Residue replacements in a minibinder against a bacterial YdhG-like domain-containing protein

Target sequence: MAFQKASQESGPLAVRHFLDKLEHPLKQEIEVVRALILAAKPELNEHIKWNAPSFCLQQEDRITFNLKSRDSIRLIFHRGAKAKAPLGKGYLIEDASGLLDWAAPDRAIATFTGMADVEAKKAALADVVKAWLAKAGEES

Starting minibinder sequence: SAADEAFDREMMKKALEIRKELESGKGVNYAEHAYNVFMMQQNPSGDEELKRLLKELAKEVREAMAQ

Modelled complex:
């Protein structure tokens, strides 16, 4: 089975069309979180992967929405399909604010439950996005 | 819904392909499988067979990578 990896040339339009058709109780929060991610790292490209908006850097997915829950939205922080196992110790980044729930040293999830929650977490999100993207492409 | 069911079927197909490759033991890209299994696990499904298979694959891949 091939989960689509969208072309970089059509990626932003695919995300826009996906969001325009999206029926989700937290649609406004999804739009704000997307904007915050792009503002934190304008070099990101975006496309649809895993049936949700996904952000990639240098053609590798790094941050992917999971929108299956109607009560929350999740951002999955990862290193994409081609990343080799990290050789370093500990978690990929330090998360001073505790935004992330870690599933592995290089895989973590941020969760948002409504607009007040997004506003409370937006500075931490910007910091985490920048730190993650600085580390996720490194081979150790 | 029909879209959710189609996505679950695609995940089941991918999970079965991963299992077959793990069983072959030849040229297996464990890191790629770990990534795909993890991402599929973030897409919860009502398909209990799929959930069980993904849990088994996650364990198998984790153990293989620890060696």
């Amino acid at each position: 089975m091939a989960f689509q990896k969208a072309s970089q040339e059509s990626g932003p339009l695919a995300v826009r069309h996906f969001l325009d058709k999206l029926e989700h109780p937290l649609k406004q929060e999804i739009e704000v979180v997307r904007a915050l991610i792009l503002a934190a790292k304008p070099e990101l490209n975006e496309h649809i992967k895993w049936n949700a908006p996904s952000f990639c850097l240098q053609q590798e997915d790094r941050i992917t929405f999971n929108l299956k829950s109607r009560d929350s939205i999740r951002l999955i922080f990862h290193r994409g399909a081609k990343a080799k196992a990290p050789l370093g110790k500990g978690y990929l980044i330090e998360d001073a604010s505790g935004l992330l729930d870690w599933a592995a040293p290089d895989r973590a999830i941020a969760t948002f439950t409504g607009m007040a929650d997004v506003e409370a977490k937006k500075a931490a999100l910007a910091d985490v996005v920048k730190a993650w993207l600085a580390k996720a492409g490194e081979e150790s | 819904s029909a879209a959710d069911e189609a996505f679950d079927r695609e995940m089941m197909k991918k999970a079965l392909e991963i299992r077959k490759e793990l069983e072959s033991g030849k040229g297996v890209n464990y890191a790629e499988h770990a990534y795909n299994v993890f991402m599929m696990q973030q897409n919860p499904s009502g398909d209990e067979e799929l959930k069980r298979l993904l849990k088994e694959l996650a364990k198998e891949v984790r153990e293989a990578m620890a060696q």

All structures and binding effects described here were computed, and none was measured in an experiment.

Design 1. E32K and M39F were made together in helix 2 of the starting binder. E32 had grazed the target's A81, while M39 lay against its W50, T64, I76 and H78. The pair was predicted to impair binding, so the start remained the running best. Both new residues kept those partners, but the binder shifted and helix 1 lost contact with target F3. The rigid phenyl ring may have fitted less well than flexible methionine, though the charge reversal could also have contributed.

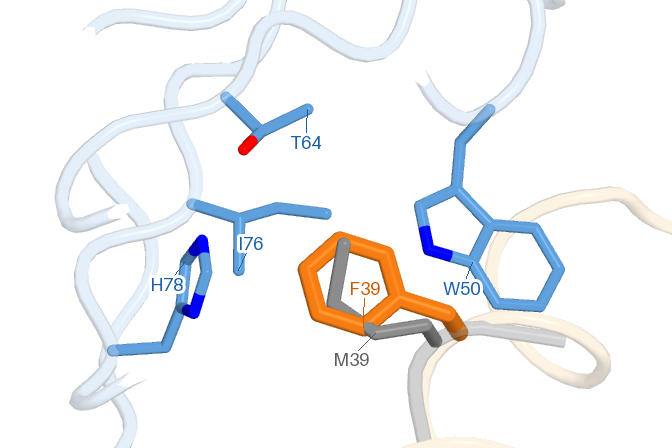
M39F with target W50, T64, I76 and H78; in close-ups, old side chains are gray, new ones orange and target residues blue. Here and below, any dashes link polar atoms that lie close in one sampled model; a bond that most other predictions lack is treated as absent in the text.

Design 2. Q42E changed a helix 2 glutamine that touched target I76 and hydrogen-bonded to N66 and R74. The variant was predicted to bind more weakly and was set aside. Glutamate formed a salt bridge with R74 but lost the backbone hydrogen bond to it. The ion pair may not have repaid the cost of holding a charge beside nonpolar I76.

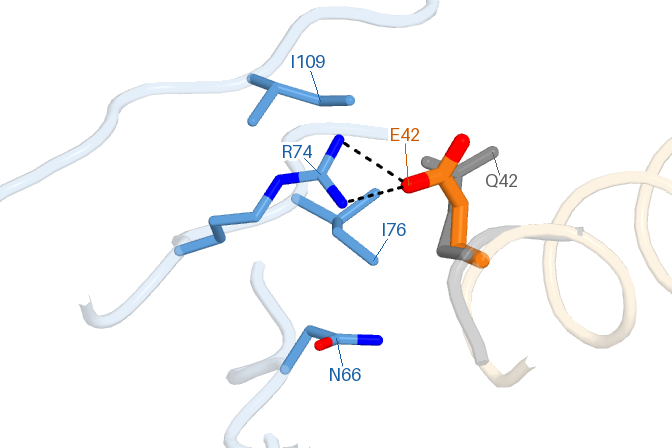
Q42E with target N66, R74, I76 and I109.

Design 3. A34D replaced a helix 2 alanine that only just reached target R107. This was expected to help, and the design became the running best. Aspartate formed a salt bridge with R107, probably supplying a charge partner that alanine could not. Elsewhere, binder D8 paired with target K68, and binder A31 met target A83.

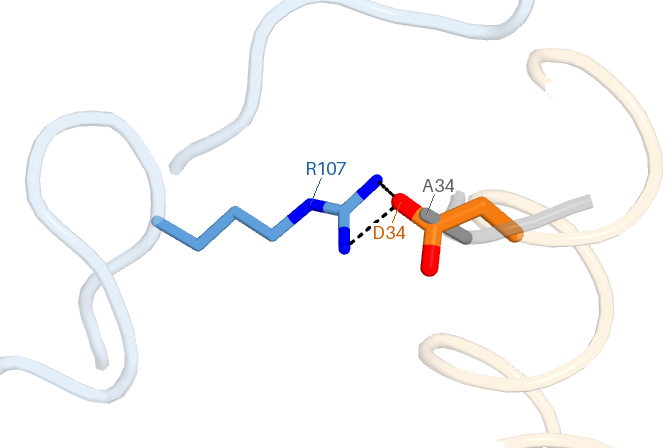
A34D with target R107.

Design 4. F7N removed a helix 1 ring that rested against target W50 and N51. The replacement was predicted to be damaging and was dropped. Asparagine made no lasting contact with the target, and binder N43 lost its hydrogen bond to target N66. A short polar side chain probably could not cover the tryptophan as phenylalanine had.

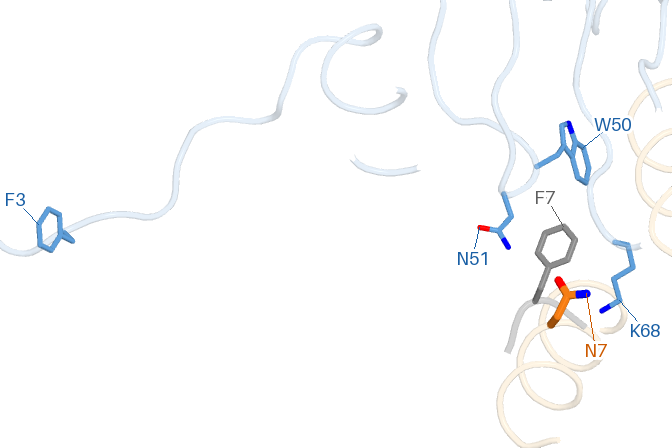
F7N with target F3, W50, N51 and K68.

Design 5. Y35K and F38V replaced both aromatic residues on the contact face of helix 2. Y35 had hydrogen-bonded to target W50 and touched W50, H78, G80 and A81, while F38 lay against I76, A103 and R107. Binding was predicted to be severely impaired, and the A34D design stayed ahead. The variant could not be placed reliably on the target, so its contacts were unknown. Losing both rings plausibly removed too much interface, but their shares could not be separated.

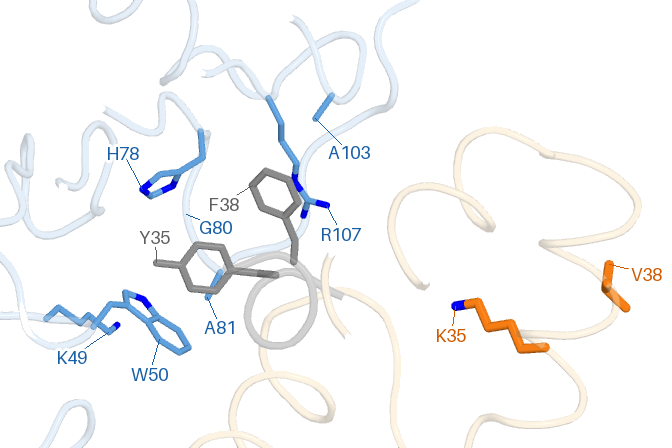
Y35K and F38V, laid onto the earlier design's pose, with target K49, W50, H78, G80, A81, A103 and R107.

Design 6. Y35W put a larger ring in place of the tyrosine that hydrogen-bonded to target W50. It was expected to hurt considerably and was not kept. Tryptophan retained the neighboring residues and reached target K49, but hydrogen-bonded to H78 instead of W50. Binder P44 also lost its backbone bond to target K68. The site appeared to need tyrosine's particular shape and hydroxyl more than extra surface.

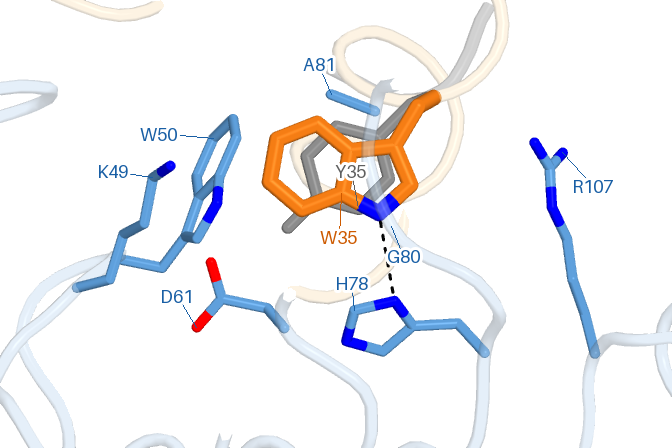
Y35W with target K49, W50, D61, H78, G80, A81 and R107.

Design 7. Y35F removed only the hydroxyl of the same tyrosine, its polar link to target W50. Weaker binding was predicted, so tyrosine stayed. The ring still lay against target W50, H78, G80 and A81, but the hydrogen bond was gone and binder M39 lost contact with H78. This suggested that the hydroxyl added something beyond the ring's packing.

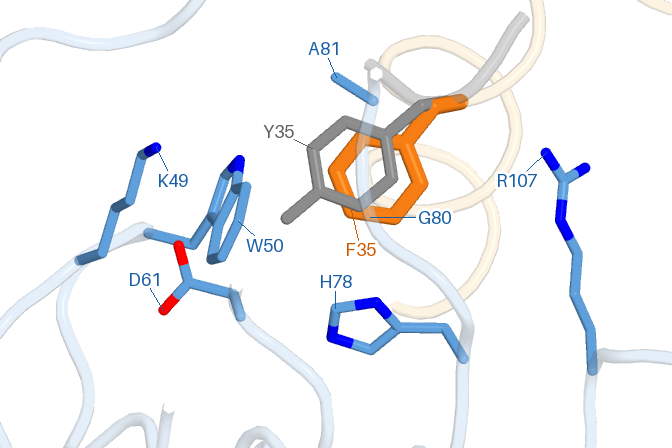
Y35F with target K49, W50, D61, H78, G80, A81 and R107.

Design 8. P44V altered the loop after helix 2, where proline touched target K68 and bonded to it through the backbone. The replacement was predicted to be advantageous and joined A34D in the running best. Valine hardly reached K68, but binder S45 now hydrogen-bonded to it. Removing proline's constraint may have let the loop settle differently. The contacts did not fully explain the gain, since binder D8 lost its salt bridge and Y35 and N36 lost packing against target W50.

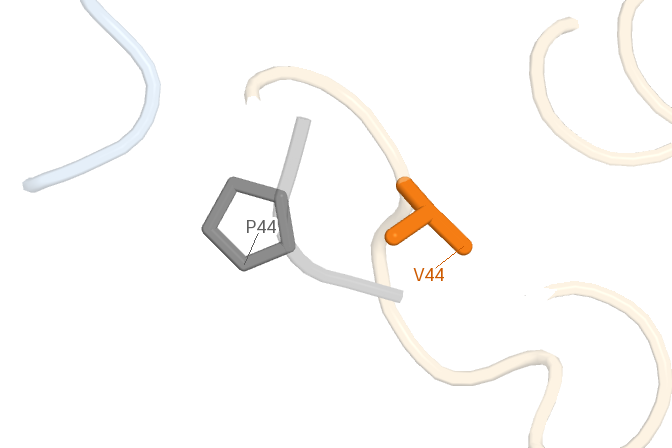
P44V, with the old binder laid onto the new pose and no target residue close enough to be drawn.

Design 9. E10M exchanged a helix 1 glutamate that leaned on F3, near the target's N-terminus. It was predicted to be tolerated without any clear gain, and the running best stood. Methionine made no consistent target contact, suggesting that the contact with F3 had contributed little.

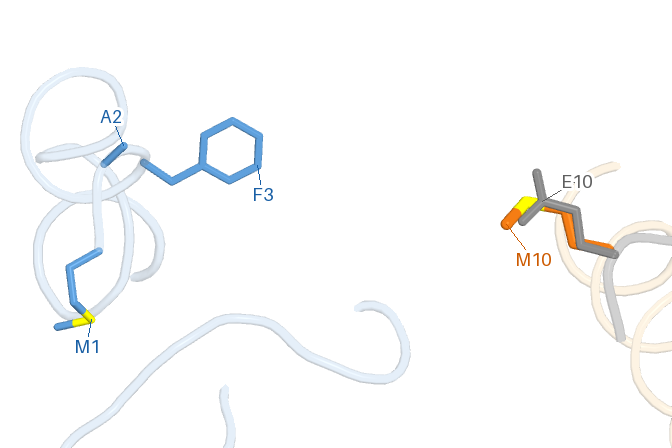
E10M with target M1, A2 and F3.

Design 10. N36L replaced a helix 2 asparagine at the edge of target W50. Predicted binding was about the same, and the replacement was not adopted. Leucine did settle against the tryptophan, as suits a nonpolar side chain, but the added contact was perhaps too peripheral to matter.

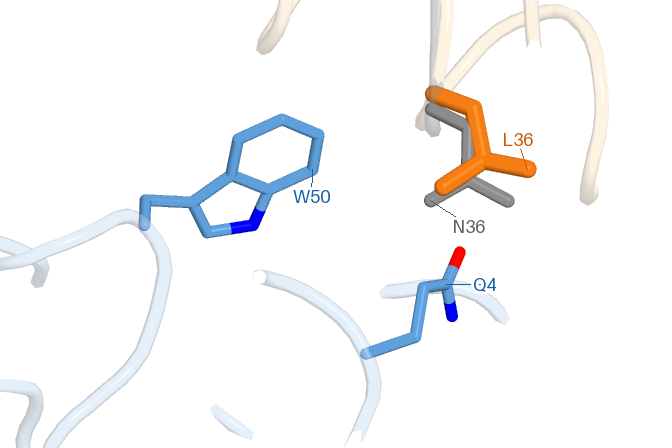
N36L with target Q4 and W50.

Design 11. K14R swapped one positive residue for another in helix 1, where lysine touched target F3. The change was expected neither to help nor to hurt, and lysine was retained. Arginine found no stable partner on the target. As at binder position 10, contact with F3 seemed dispensable.

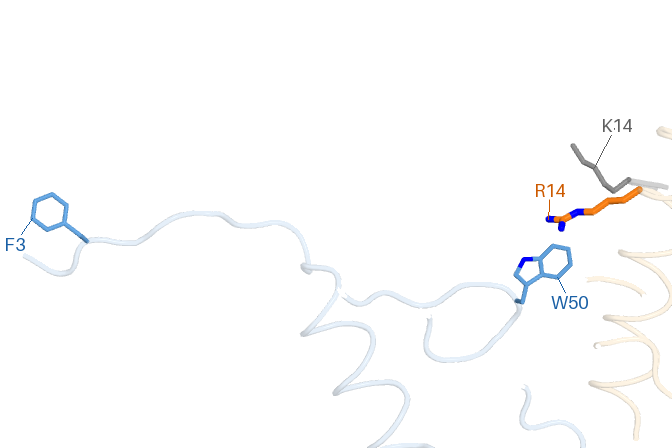
K14R with target F3 and W50.

Design 12. D4W and M39Y were combined. D4, in helix 1, had by now formed a salt bridge with target K68, and M39 sat against W50, T64 and I76. This design was predicted to bind far more weakly and was discarded. W4 lay against K68 without the charge pairing. Y39 hydrogen-bonded to the backbone of W50 but left T64 and I76, and binder Y35 lost its bond to W50. Either replacement could have been responsible, although this and design 1 both hinted that a ring suited position 39 poorly.

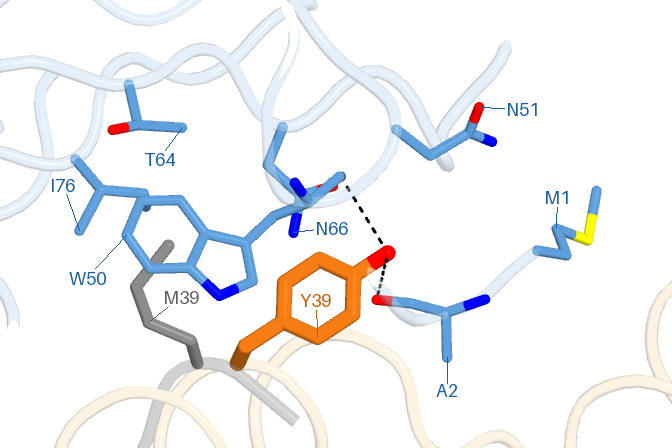
M39Y with target M1, A2, W50, N51, T64, N66 and I76.

Design 13. F7M in helix 1 was paired with N43F at the end of helix 2. F7 had touched target A2, F3, W50 and N51, whereas N43 only brushed W50, N66 and K68. Together they were predicted to improve binding, and both entered the running best. M7 kept W50 and N51, F43 made fuller contact with W50, N66 and K68 and reached I76, and binder M39 regained target H78. The new ring probably filled space that asparagine had left open, though neither replacement was tested alone.

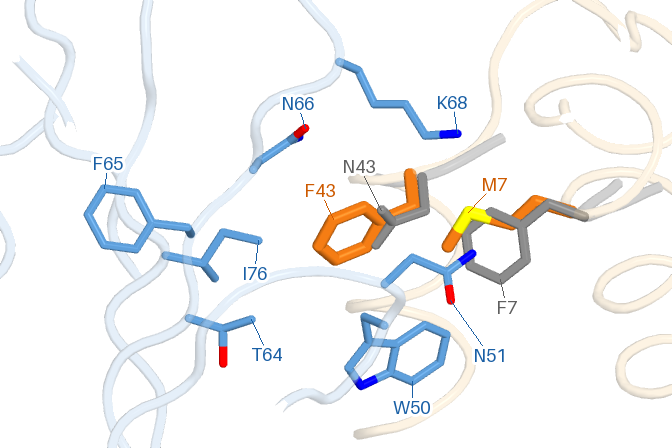
N43F and F7M with target W50, N51, T64, F65, N66, K68 and I76.

Design 14. F43I and R62E changed the ring spanning target W50, N66, K68 and I76, and a helix 3 arginine close to the like charge of target R107. The combination was predicted to be very damaging and was rejected. I43 no longer reached I76, E62 found no steady partner, and binder S45 lost its bond to K68. Any relief of repulsion may have been outweighed by the shorter reach of isoleucine.

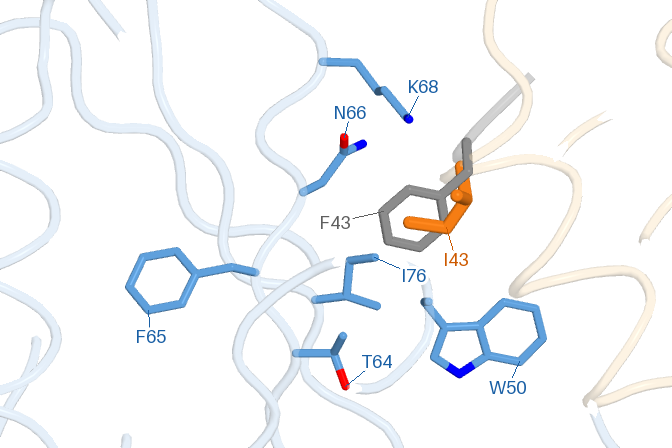
F43I with target W50, T64, F65, N66, K68 and I76.

Design 15. F38W and M39I altered neighbors in helix 2. F38 had contacted target I76, A103 and R107, and M39 had contacted W50, T64, I76 and H78. The pair was expected to hurt, leaving design 13 as the running best. W38 kept its partners, but I39 lost T64 and I76, and binder Y35 moved its hydrogen bond from W50 to H78. A bulkier ring beside a shorter, branched side chain may have disturbed the central fit.

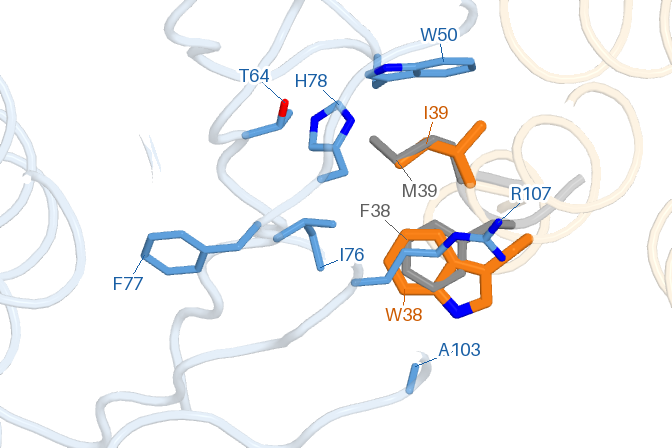
F38W and M39I with target W50, T64, I76, F77, H78, A103 and R107.

Design 16. E32Q neutralized the glutamate skimming target A81, and F38M replaced the ring against I76, A103 and R107. The model predicted weaker binding, and neither was carried forward. Q32 still only skimmed A81. M38 touched H78 and R107 but not I76 or A103, while binder M39 lost H78. Poorer coverage of that nonpolar patch was the likelier cause, although the replacements were not separated.

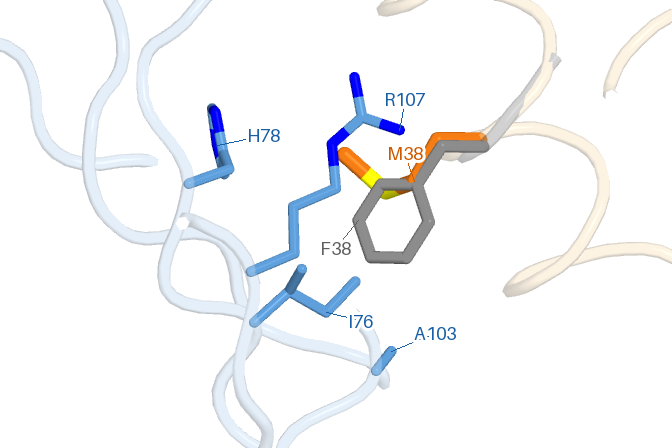
F38M with target I76, H78, A103 and R107.

Design 17. F38L was combined with R62K, changing the same ring and the arginine near target R107. A large impairment of binding was predicted, so the running best was unchanged. L38 touched R107 and bonded to it through the backbone, but left I76 and A103. K62 made no persistent contact, and binder D34 lost its salt bridge to R107. Leucine may have been too small for the patch, with the part played by R62K unresolved.

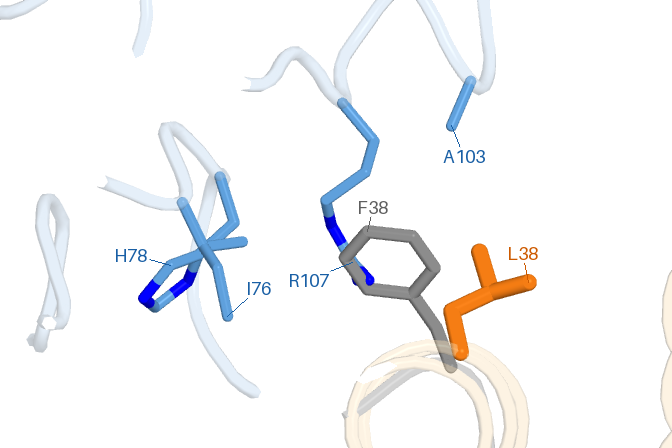
F38L with target I76, H78, A103 and R107.

Design 18. F43T alone put a small polar residue in place of the ring against target W50, N66, K68 and I76. The variant was predicted to bind much more weakly and was not retained. Threonine kept only W50, and binder D4 and S45 both lost their links to K68, although V44 gained a backbone bond to it. The phenyl ring thus appeared both to fill this site and to support the polar contacts around it.

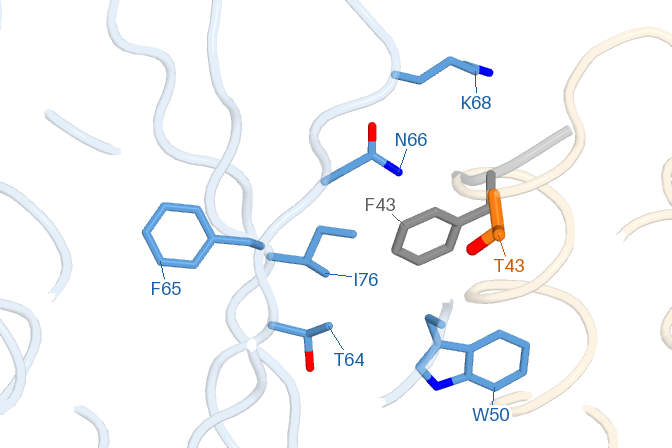
F43T with target W50, T64, F65, N66, K68 and I76.

Design 19. N36L, at the margin of target W50, was tried again, now with F43W enlarging the ring against W50, N66, K68 and I76. This was expected to hurt greatly, and both were dropped. L36 lay against W50. W43 added target T64, F65 and a hydrogen bond to the W50 backbone, but binder M39 lost I76. Since N36L alone had been neutral in an earlier background, crowding by the tryptophan was the more plausible cause.

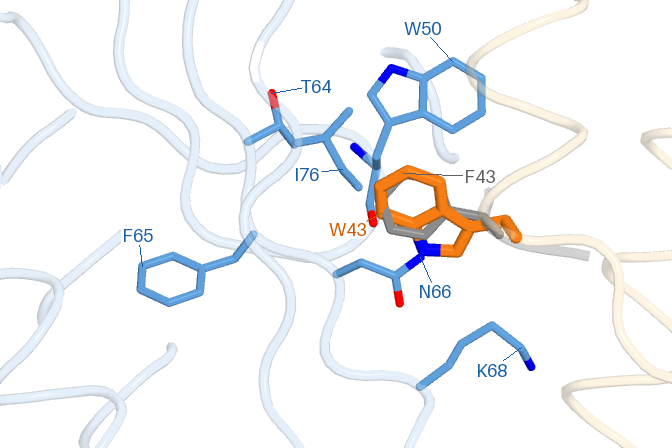
F43W with target W50, T64, F65, N66, K68 and I76.

The best overall was design 13, carrying F7M, A34D, N43F and P44V. It was predicted to bind far more tightly than the start, and its modelled interface was confident.

Final minibinder sequence: SAADEAMDREMMKKALEIRKELESGKGVNYAEHDYNVFMMQQFVSGDEELKRLLKELAKEVREAMAQ

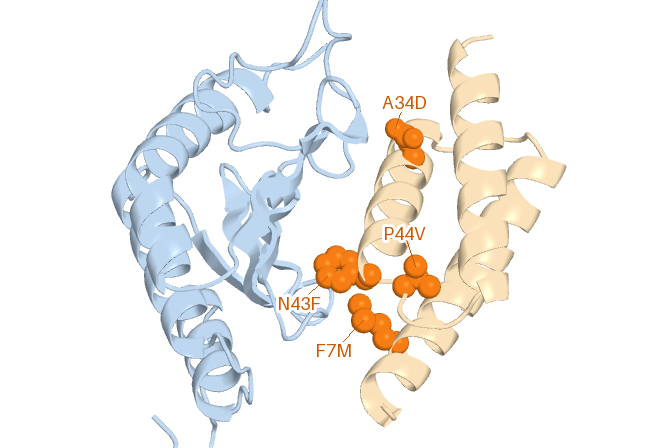
The final complex, with the target pale blue, the binder pale orange and side chains that differ from the start as orange spheres.

The predictions favored a binder whose helix 2 fitted closely over the target's W50, T64, I76 and H78. They preferred tyrosine at binder position 35, with its hydroxyl bonded to W50, and phenylalanine at 38, covering I76, A103 and R107. Flexible methionine suited 39, although alternatives at 38 and 39 were only tried alongside other replacements. At 43 they favored phenylalanine, spanning W50, N66, K68 and I76.

Around this core, they favored aspartate at binder position 34 to pair with target R107, neutral glutamine at 42, and valine over proline at 44. Position 7 appeared to need a sizeable nonpolar side chain against target W50 and N51, while binder D4 and S45 supplied polar partners for target K68. The replacements at 10, 14 and 36 made little difference on their own. The predictions argued against shrinking or enlarging the central rings, removing the tyrosine hydroxyl, or assuming that an extra contact or salt bridge would help when it disturbed the existing fit.